The target is a transcriptional regulator.

Target sequence: MMNKAIKKAIKIAGSQKKLADLCGVKQPTVWRWLHGGGITFRYLKSIVESSGGEIKPHELNKDFENLTKFLKQN

Starting nanobody binder, numbered sequentially along the chain: EVQLVESGGGLVQPGGSLTLSCAASGFTFSSANMAWYRQAPGKKRELVAGIDSDGDTDYMDSVKGRFTISRDNAKNSVYLQMNSLRAEDTAVYYCAAELDDNDDELYWGQGTLVTVSS

This is the structural model for those sequences.
Amino acid sequence: MMNKAIKKAIKIAGSQKKLADLCGVKQPTVWRWLHGGGITFRYLKSIVESSGGEIKPHELNKDFENLTKFLKQN
Amino acid sequence: EVQLVESGGGLVQPGGSLTLSCAASGFTFSSANMAWYRQAPGKKRELVAGIDSDGDTDYMDSVKGRFTISRDNAKNSVYLQMNSLRAEDTAVYYCAAELDDNDDELYWGQGTLVTVSS
């Protein structure tokens, strides 16, 4: 099972290696993201930016969705 | 014809060590990205470790510091050194190849069983 948002990010960047370069990591890290290995919070910004905003943070991280719900309380 | 043949699986006691090997043929090994996956009974297959054509590596969190992936391009082989083995490491281990960075298709070996038990 592949992570759909990461697959889209790879397609936008052109390759796993190109996405890795944009995010400051190596290709095996992107391979791990693609196969559901989890994405640490520090990489969400660079992945989103690599997509020109086509990928949203909540598509990459459920904790970000939960933060959005918390903020609506205020 | 792409072939991946794993070997080195077996029965080992907790705390023990085992080395898995994967012999590859039918493609340009030096350009391929390689990985080890595992699948325990009743669970989804999961990525354990990966190594790209430049030799850069990454690991799932639960095996970091215990497992080491390596490759030998002269022998068309990838290895997984497993140390400090635990019962939860019991699984069928699969070698996987991605022939180039842009390809969605993975090629799989038949698997080798690792059992960690007292």

All structures and outcomes here are computed predictions, and none has been checked by experiment.

The first candidate mutates binder Asp58 to Ala and Asp101 to His. Predicted effect: strongly affinity-reducing. In the starting design, Asp58 in CDR2 lies against target Pro28 and Thr29 and forms a salt bridge with target Arg32. Asp101 in CDR3 hydrogen-bonds to the backbone of target Gln16 and Lys17. Alanine cannot keep the salt bridge, but the candidate has no reliable modelled pose, and either mutation could be responsible. The start remains the working design.

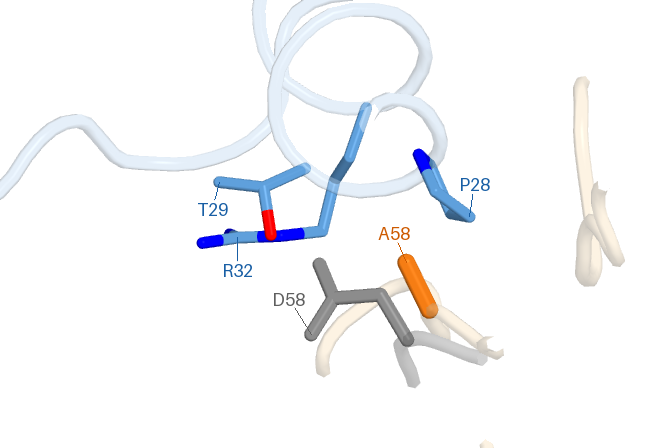
Asp58 to Ala, with the old side chain in gray, the new one in orange, and target Pro28, Thr29 and Arg32 in blue. Dashes in these pictures mark polar contacts in a single prediction; a bond that most other predictions lack is treated as absent in the text.

The variant with Glu98 to Gly and Leu106 to Thr is predicted to engage the target less strongly than the working design. Both original CDR3 residues rest on target Trp31, and Glu98 also hydrogen-bonds to target Gln16. The new contacts are uncertain, but smaller side chains would plausibly leave the tryptophan ring less covered.

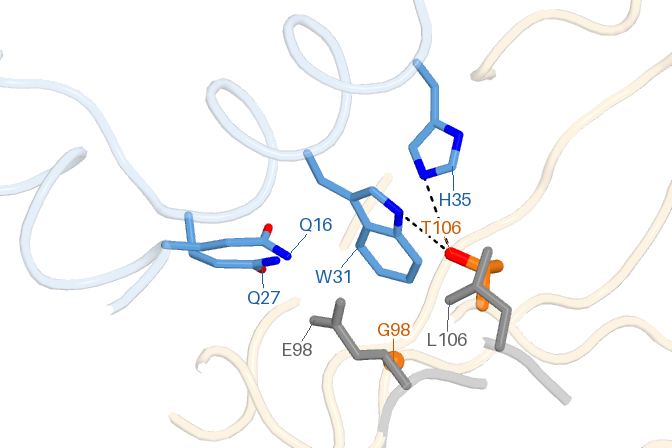
Leu106 to Thr and Glu98 to Gly, with target Gln16, Gln27, Trp31 and His35.

Next to the working design, the candidate with Asp56 to Gln and Asp58 to Thr is expected to bind worse. In CDR2, Asp56 touches target Lys26 while Asp58 pairs with target Arg32. No dependable pose emerges. Losing that charge pair is a possible cause, though the two mutations cannot be separated.

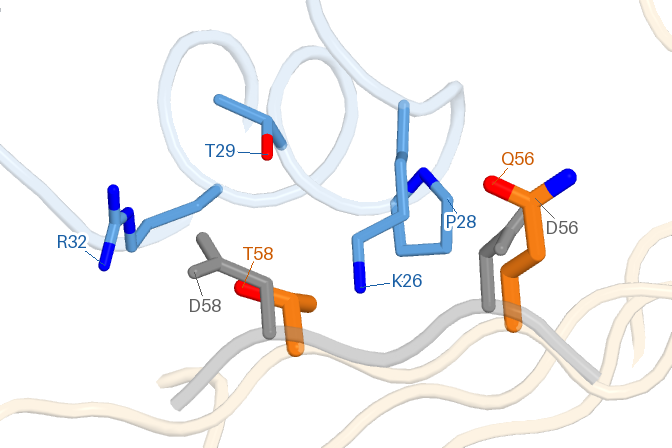
Asp58 to Thr and Asp56 to Gln, with target Lys26, Pro28, Thr29 and Arg32.

If Asp56 to Met and Asp104 to Tyr are tested together, they should come out behind the working design. Larger, uncharged side chains replace the aspartate beside target Lys26 and the CDR3 aspartate that forms a salt bridge with target Lys7. Both may suit the lysines less well, but their placement is unresolved.

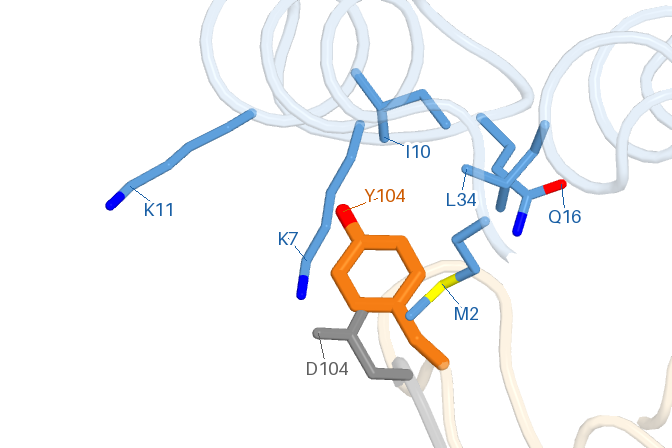
Asp104 to Tyr, with target residues including Lys7, Ile10, Lys11 and Gln16.

If the binder is given Asp56 to Asn and Asp101 to Asn, it is predicted to bind better. Each mutation removes a charge while preserving size and polarity. Asn56 stays against target Lys26 and also reaches target Pro28. Asn101 gives up the aspartate's backbone hydrogen bonds and its contact with target Gln16, resting on target Lys17 instead.

In the binder framework, Tyr37 and Leu47 now meet target His35, and Met60 meets target Arg32. The salt bridges from binder Asp54 to target Lys17 and from binder Asp104 to target Lys7 disappear. The broader packing may outweigh these losses, although neither mutation can be credited alone. Both enter the working design.

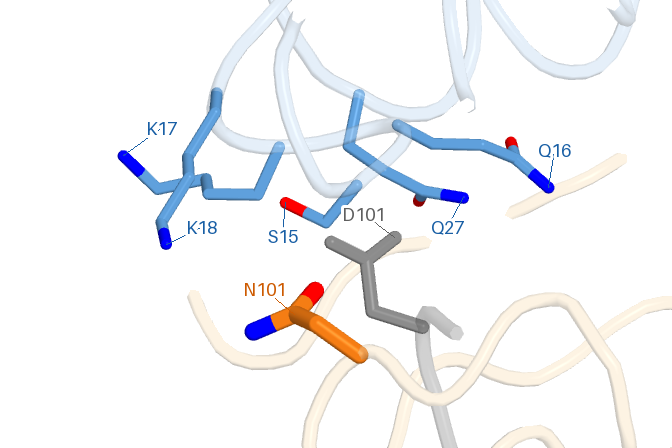
Asp101 to Asn, with target Ser15, Gln16, Lys17, Lys18 and Gln27.

Predicted effect of Asn56 to Glu: strongly affinity-reducing. Asn56 fits against target Lys26 and Pro28, whereas the glutamate candidate cannot be placed reliably. A nearby lysine might seem to invite an acid, but the added length, the charge or both appear to suit this site poorly.

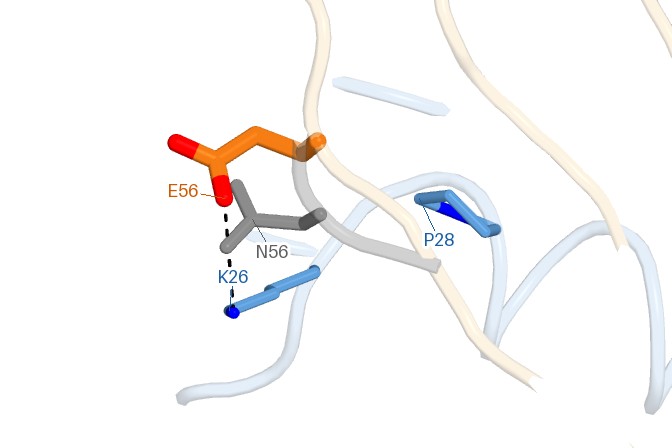
Asn56 to Glu, with target Lys26 and Pro28.

The Glu98 to His variant is modelled as engaging the target less strongly than the working design. Glu98, which at this stage hydrogen-bonds to target Gln27, is exchanged for a ring that lies against target Trp31. That packing apparently does not repay the lost polar contact.

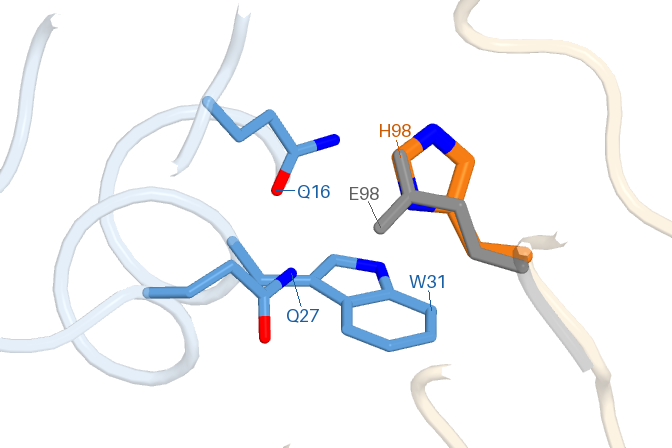
Glu98 to His, with target Gln16, Gln27 and Trp31.

Compared with the working design, the candidate with Asn56 to Glu and Tyr59 to Gln is predicted to bind far worse. Asn56 contacts target Lys26 and Pro28, while Tyr59 in CDR2 only grazes target Arg32. The new arrangement is uncertain. Glu56 alone already brings a large loss, so this says little about position 59.

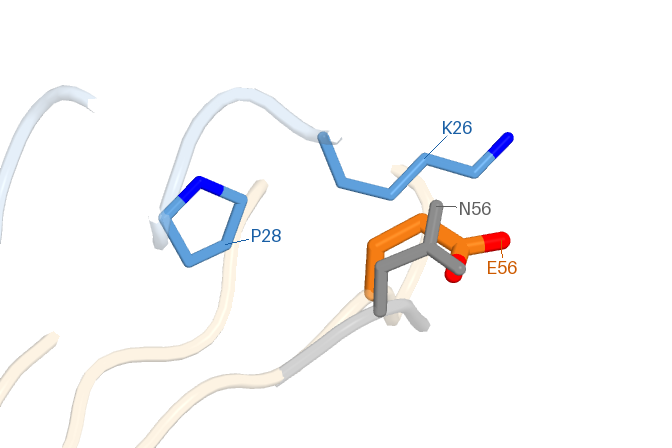
Asn56 to Glu beside target Lys26 and Pro28.

In a test, Glu98 to Pro with Asp103 to Tyr should fall behind the working design. Pro98 touches target Trp31 but cannot keep the hydrogen bond to target Gln27. Tyr103, also in CDR3, takes over that bond and lies against target Gln16 and Trp31, giving up the aspartate's contact with target Ser15 and its bond to the Gln16 backbone. Binder Asn33 and Leu106 both lose contact with target Trp31, so the new interactions may come at the expense of the surrounding fit.

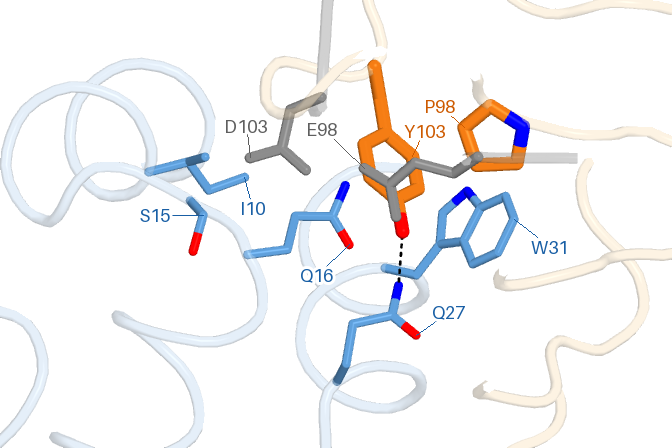
Asp103 to Tyr and Glu98 to Pro, with target Ser15, Gln16, Gln27 and Trp31.

Given Ile51 to Leu and Asp58 to Tyr, the binder is expected to bind far worse. Ile51 in CDR2 hardly reaches target Pro28, but Asp58 now adds a hydrogen bond with target Thr29 to its packing and its salt bridge with target Arg32. No trustworthy pose is found. A bulky neutral ring is unlikely to reproduce that network, though the leucine may also contribute.

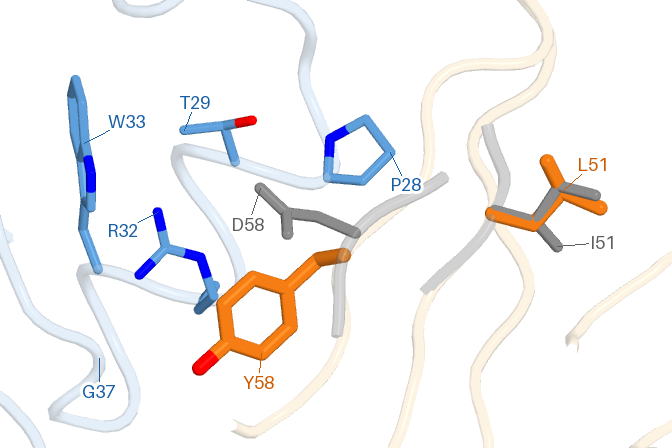
Asp58 to Tyr and Ile51 to Leu, laid onto the earlier design's pose, near target Pro28, Thr29 and Arg32.

For Gly50 to Tyr, the prediction is a large drop in affinity. Gly50 in CDR2 makes only glancing contact with target Pro28. The tyrosine probably needs more room than this spot offers, although without a reliable pose the crowding is only an inference.

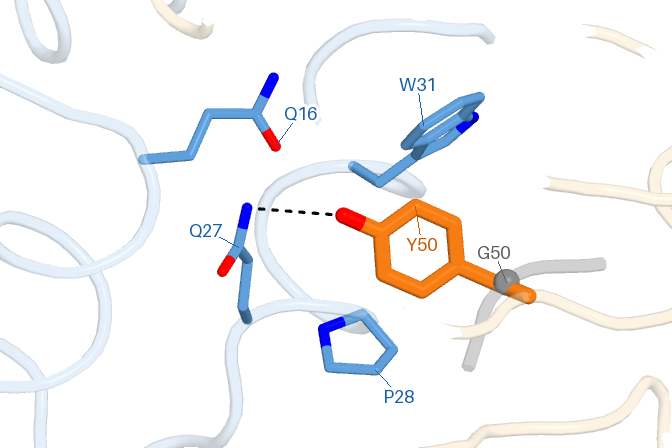
Gly50 to Tyr, with target Gln16, Gln27, Pro28 and Trp31.

The Asn33 to Asp variant is predicted to engage the target much less strongly than the working design. Asn33 in CDR1 sits against target Gln27 and Trp31, and the mutant's contacts are unresolved. Since the shape hardly changes, the likely cost is a negative charge, or a missing amide donor, beside these neutral residues.

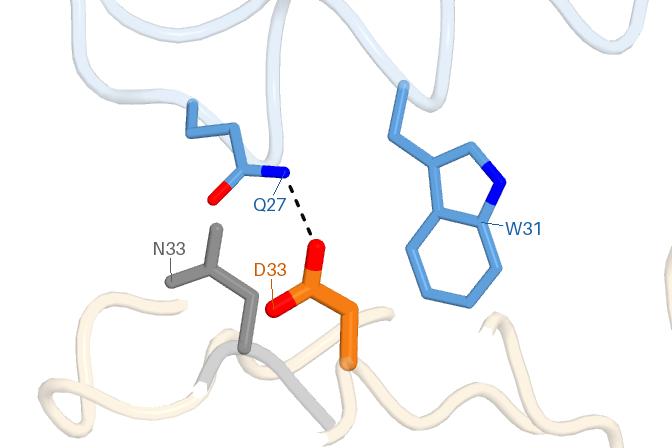
Asn33 to Asp, with target Gln27 and Trp31.

Next to the working design, the Ile51 to Phe candidate has far worse computed binding. Ile51 only brushes target Pro28, and the candidate has no dependable pose, so the contacts do not explain the loss. The ring might disturb the binder's own packing beneath CDR2.

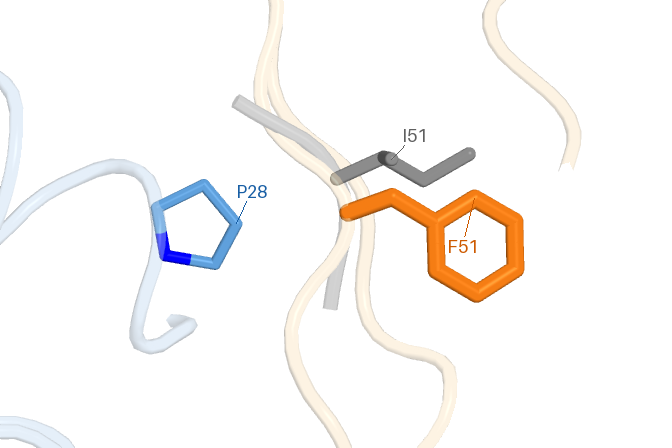
Ile51 to Phe, with target Pro28.

If Gly50 to Ala and Thr57 to Tyr are tested together, they should come out ahead of the working design. Where glycine scarcely reaches target Pro28, Ala50 nestles against both Pro28 and Trp31, although binder Asn33 loses its contact with that tryptophan. Position 57 in CDR2 only skims target Pro28 before and after. A methyl group filling a space too small for tyrosine is a plausible explanation, but Ala50 is not tried alone. Both mutations join the working design.

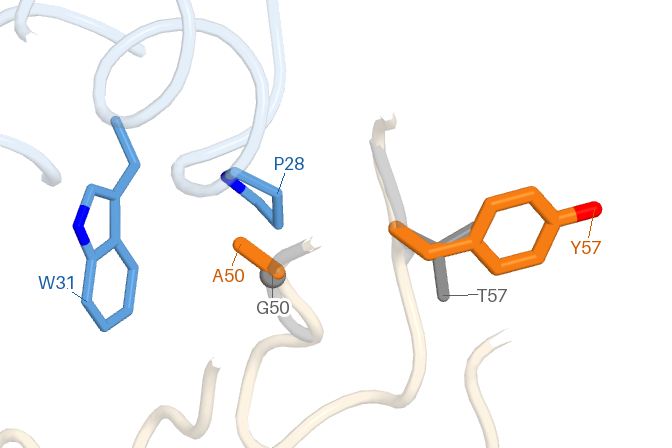
Gly50 to Ala and Thr57 to Tyr, with target Pro28 and Trp31.

If the binder is given Glu98 to Gln, it is expected to bind better. In the working design, Glu98 now has only marginal contact with target Gln16, Gln27 and Trp31. Gln98 hydrogen-bonds to both glutamines and rests on the tryptophan. Its amide has the same reach as the acid but can donate as well as accept hydrogen bonds, which probably suits this neutral patch. Binder Asp104 also settles against target Ser15 and Gln16, bonding to the latter's backbone. The mutation is kept.

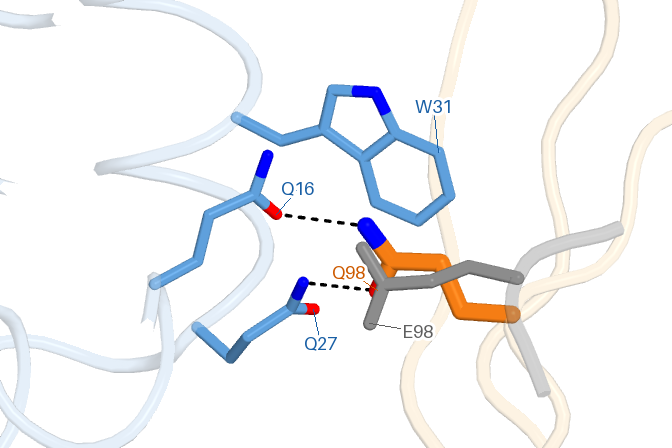
Glu98 to Gln, with target Gln16, Gln27 and Trp31.

Predicted effect of Asn33 to Asp on this updated working design: affinity-reducing. Either side chain touches target Gln27, but with aspartate, binder Gln98 loses its hydrogen bond to that residue. Binder Asn101 also loses its backbone hydrogen bond to target Ser15 and its contact with target Lys17. Gains between binder Met60 and target Gly37, and between binder Asp103 and target Ser15 and Gln16, appear not to compensate. The added charge may unsettle the neighbouring polar network, and Asn33 stays.

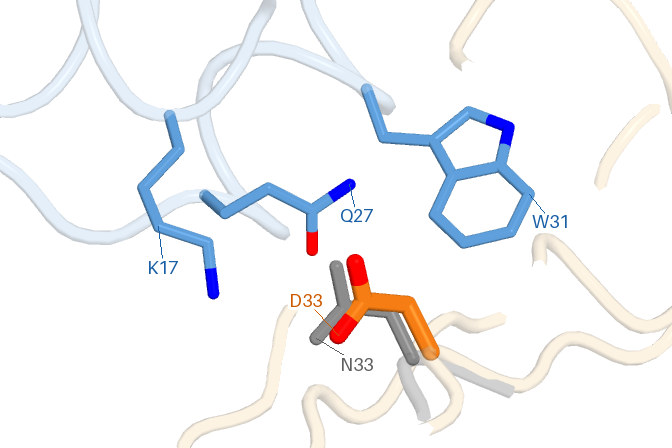
Asn33 to Asp, with target Lys17, Gln27 and Trp31.

The best design overall carries Gly50 to Ala, Asp56 to Asn, Thr57 to Tyr, Glu98 to Gln and Asp101 to Asn. It is predicted to bind far better than the start, and its interface is modelled with confidence.

Final sequence: EVQLVESGGGLVQPGGSLTLSCAASGFTFSSANMAWYRQAPGKKRELVAAIDSDGNYDYMDSVKGRFTISRDNAKNSVYLQMNSLRAEDTAVYYCAAQLDNNDDELYWGQGTLVTVSS

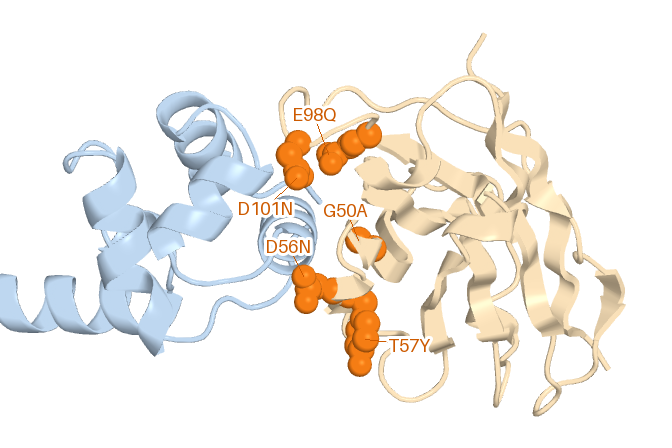
The whole final complex, with the target in pale blue, the binder in pale orange and the side chains that differ from the start as orange spheres.

The predictions favor a binder that packs closely around target Pro28, Trp31 and His35. Binder Ala35, Leu47, Ala50 and Leu106 supply nonpolar surfaces for the tryptophan, while binder Tyr37 hydrogen-bonds to both it and the histidine. Binder Met60 lies along target Arg32 and His35. A short acid appears to suit binder position 58, where it pairs with target Arg32 and bonds to target Thr29. Every candidate replacing it fares worse, though each carries a second mutation.

At several other polar sites, the predictions favor neutral amides: binder Gln98 between target Gln16 and Gln27, binder Asn33 beside target Gln27, and, as a pair, binder Asn56 and Asn101 against target Lys26 and Lys17. They argue against aspartate at binder position 33, glutamate at 56, histidine at 98, and large aromatic side chains at 50 or 51.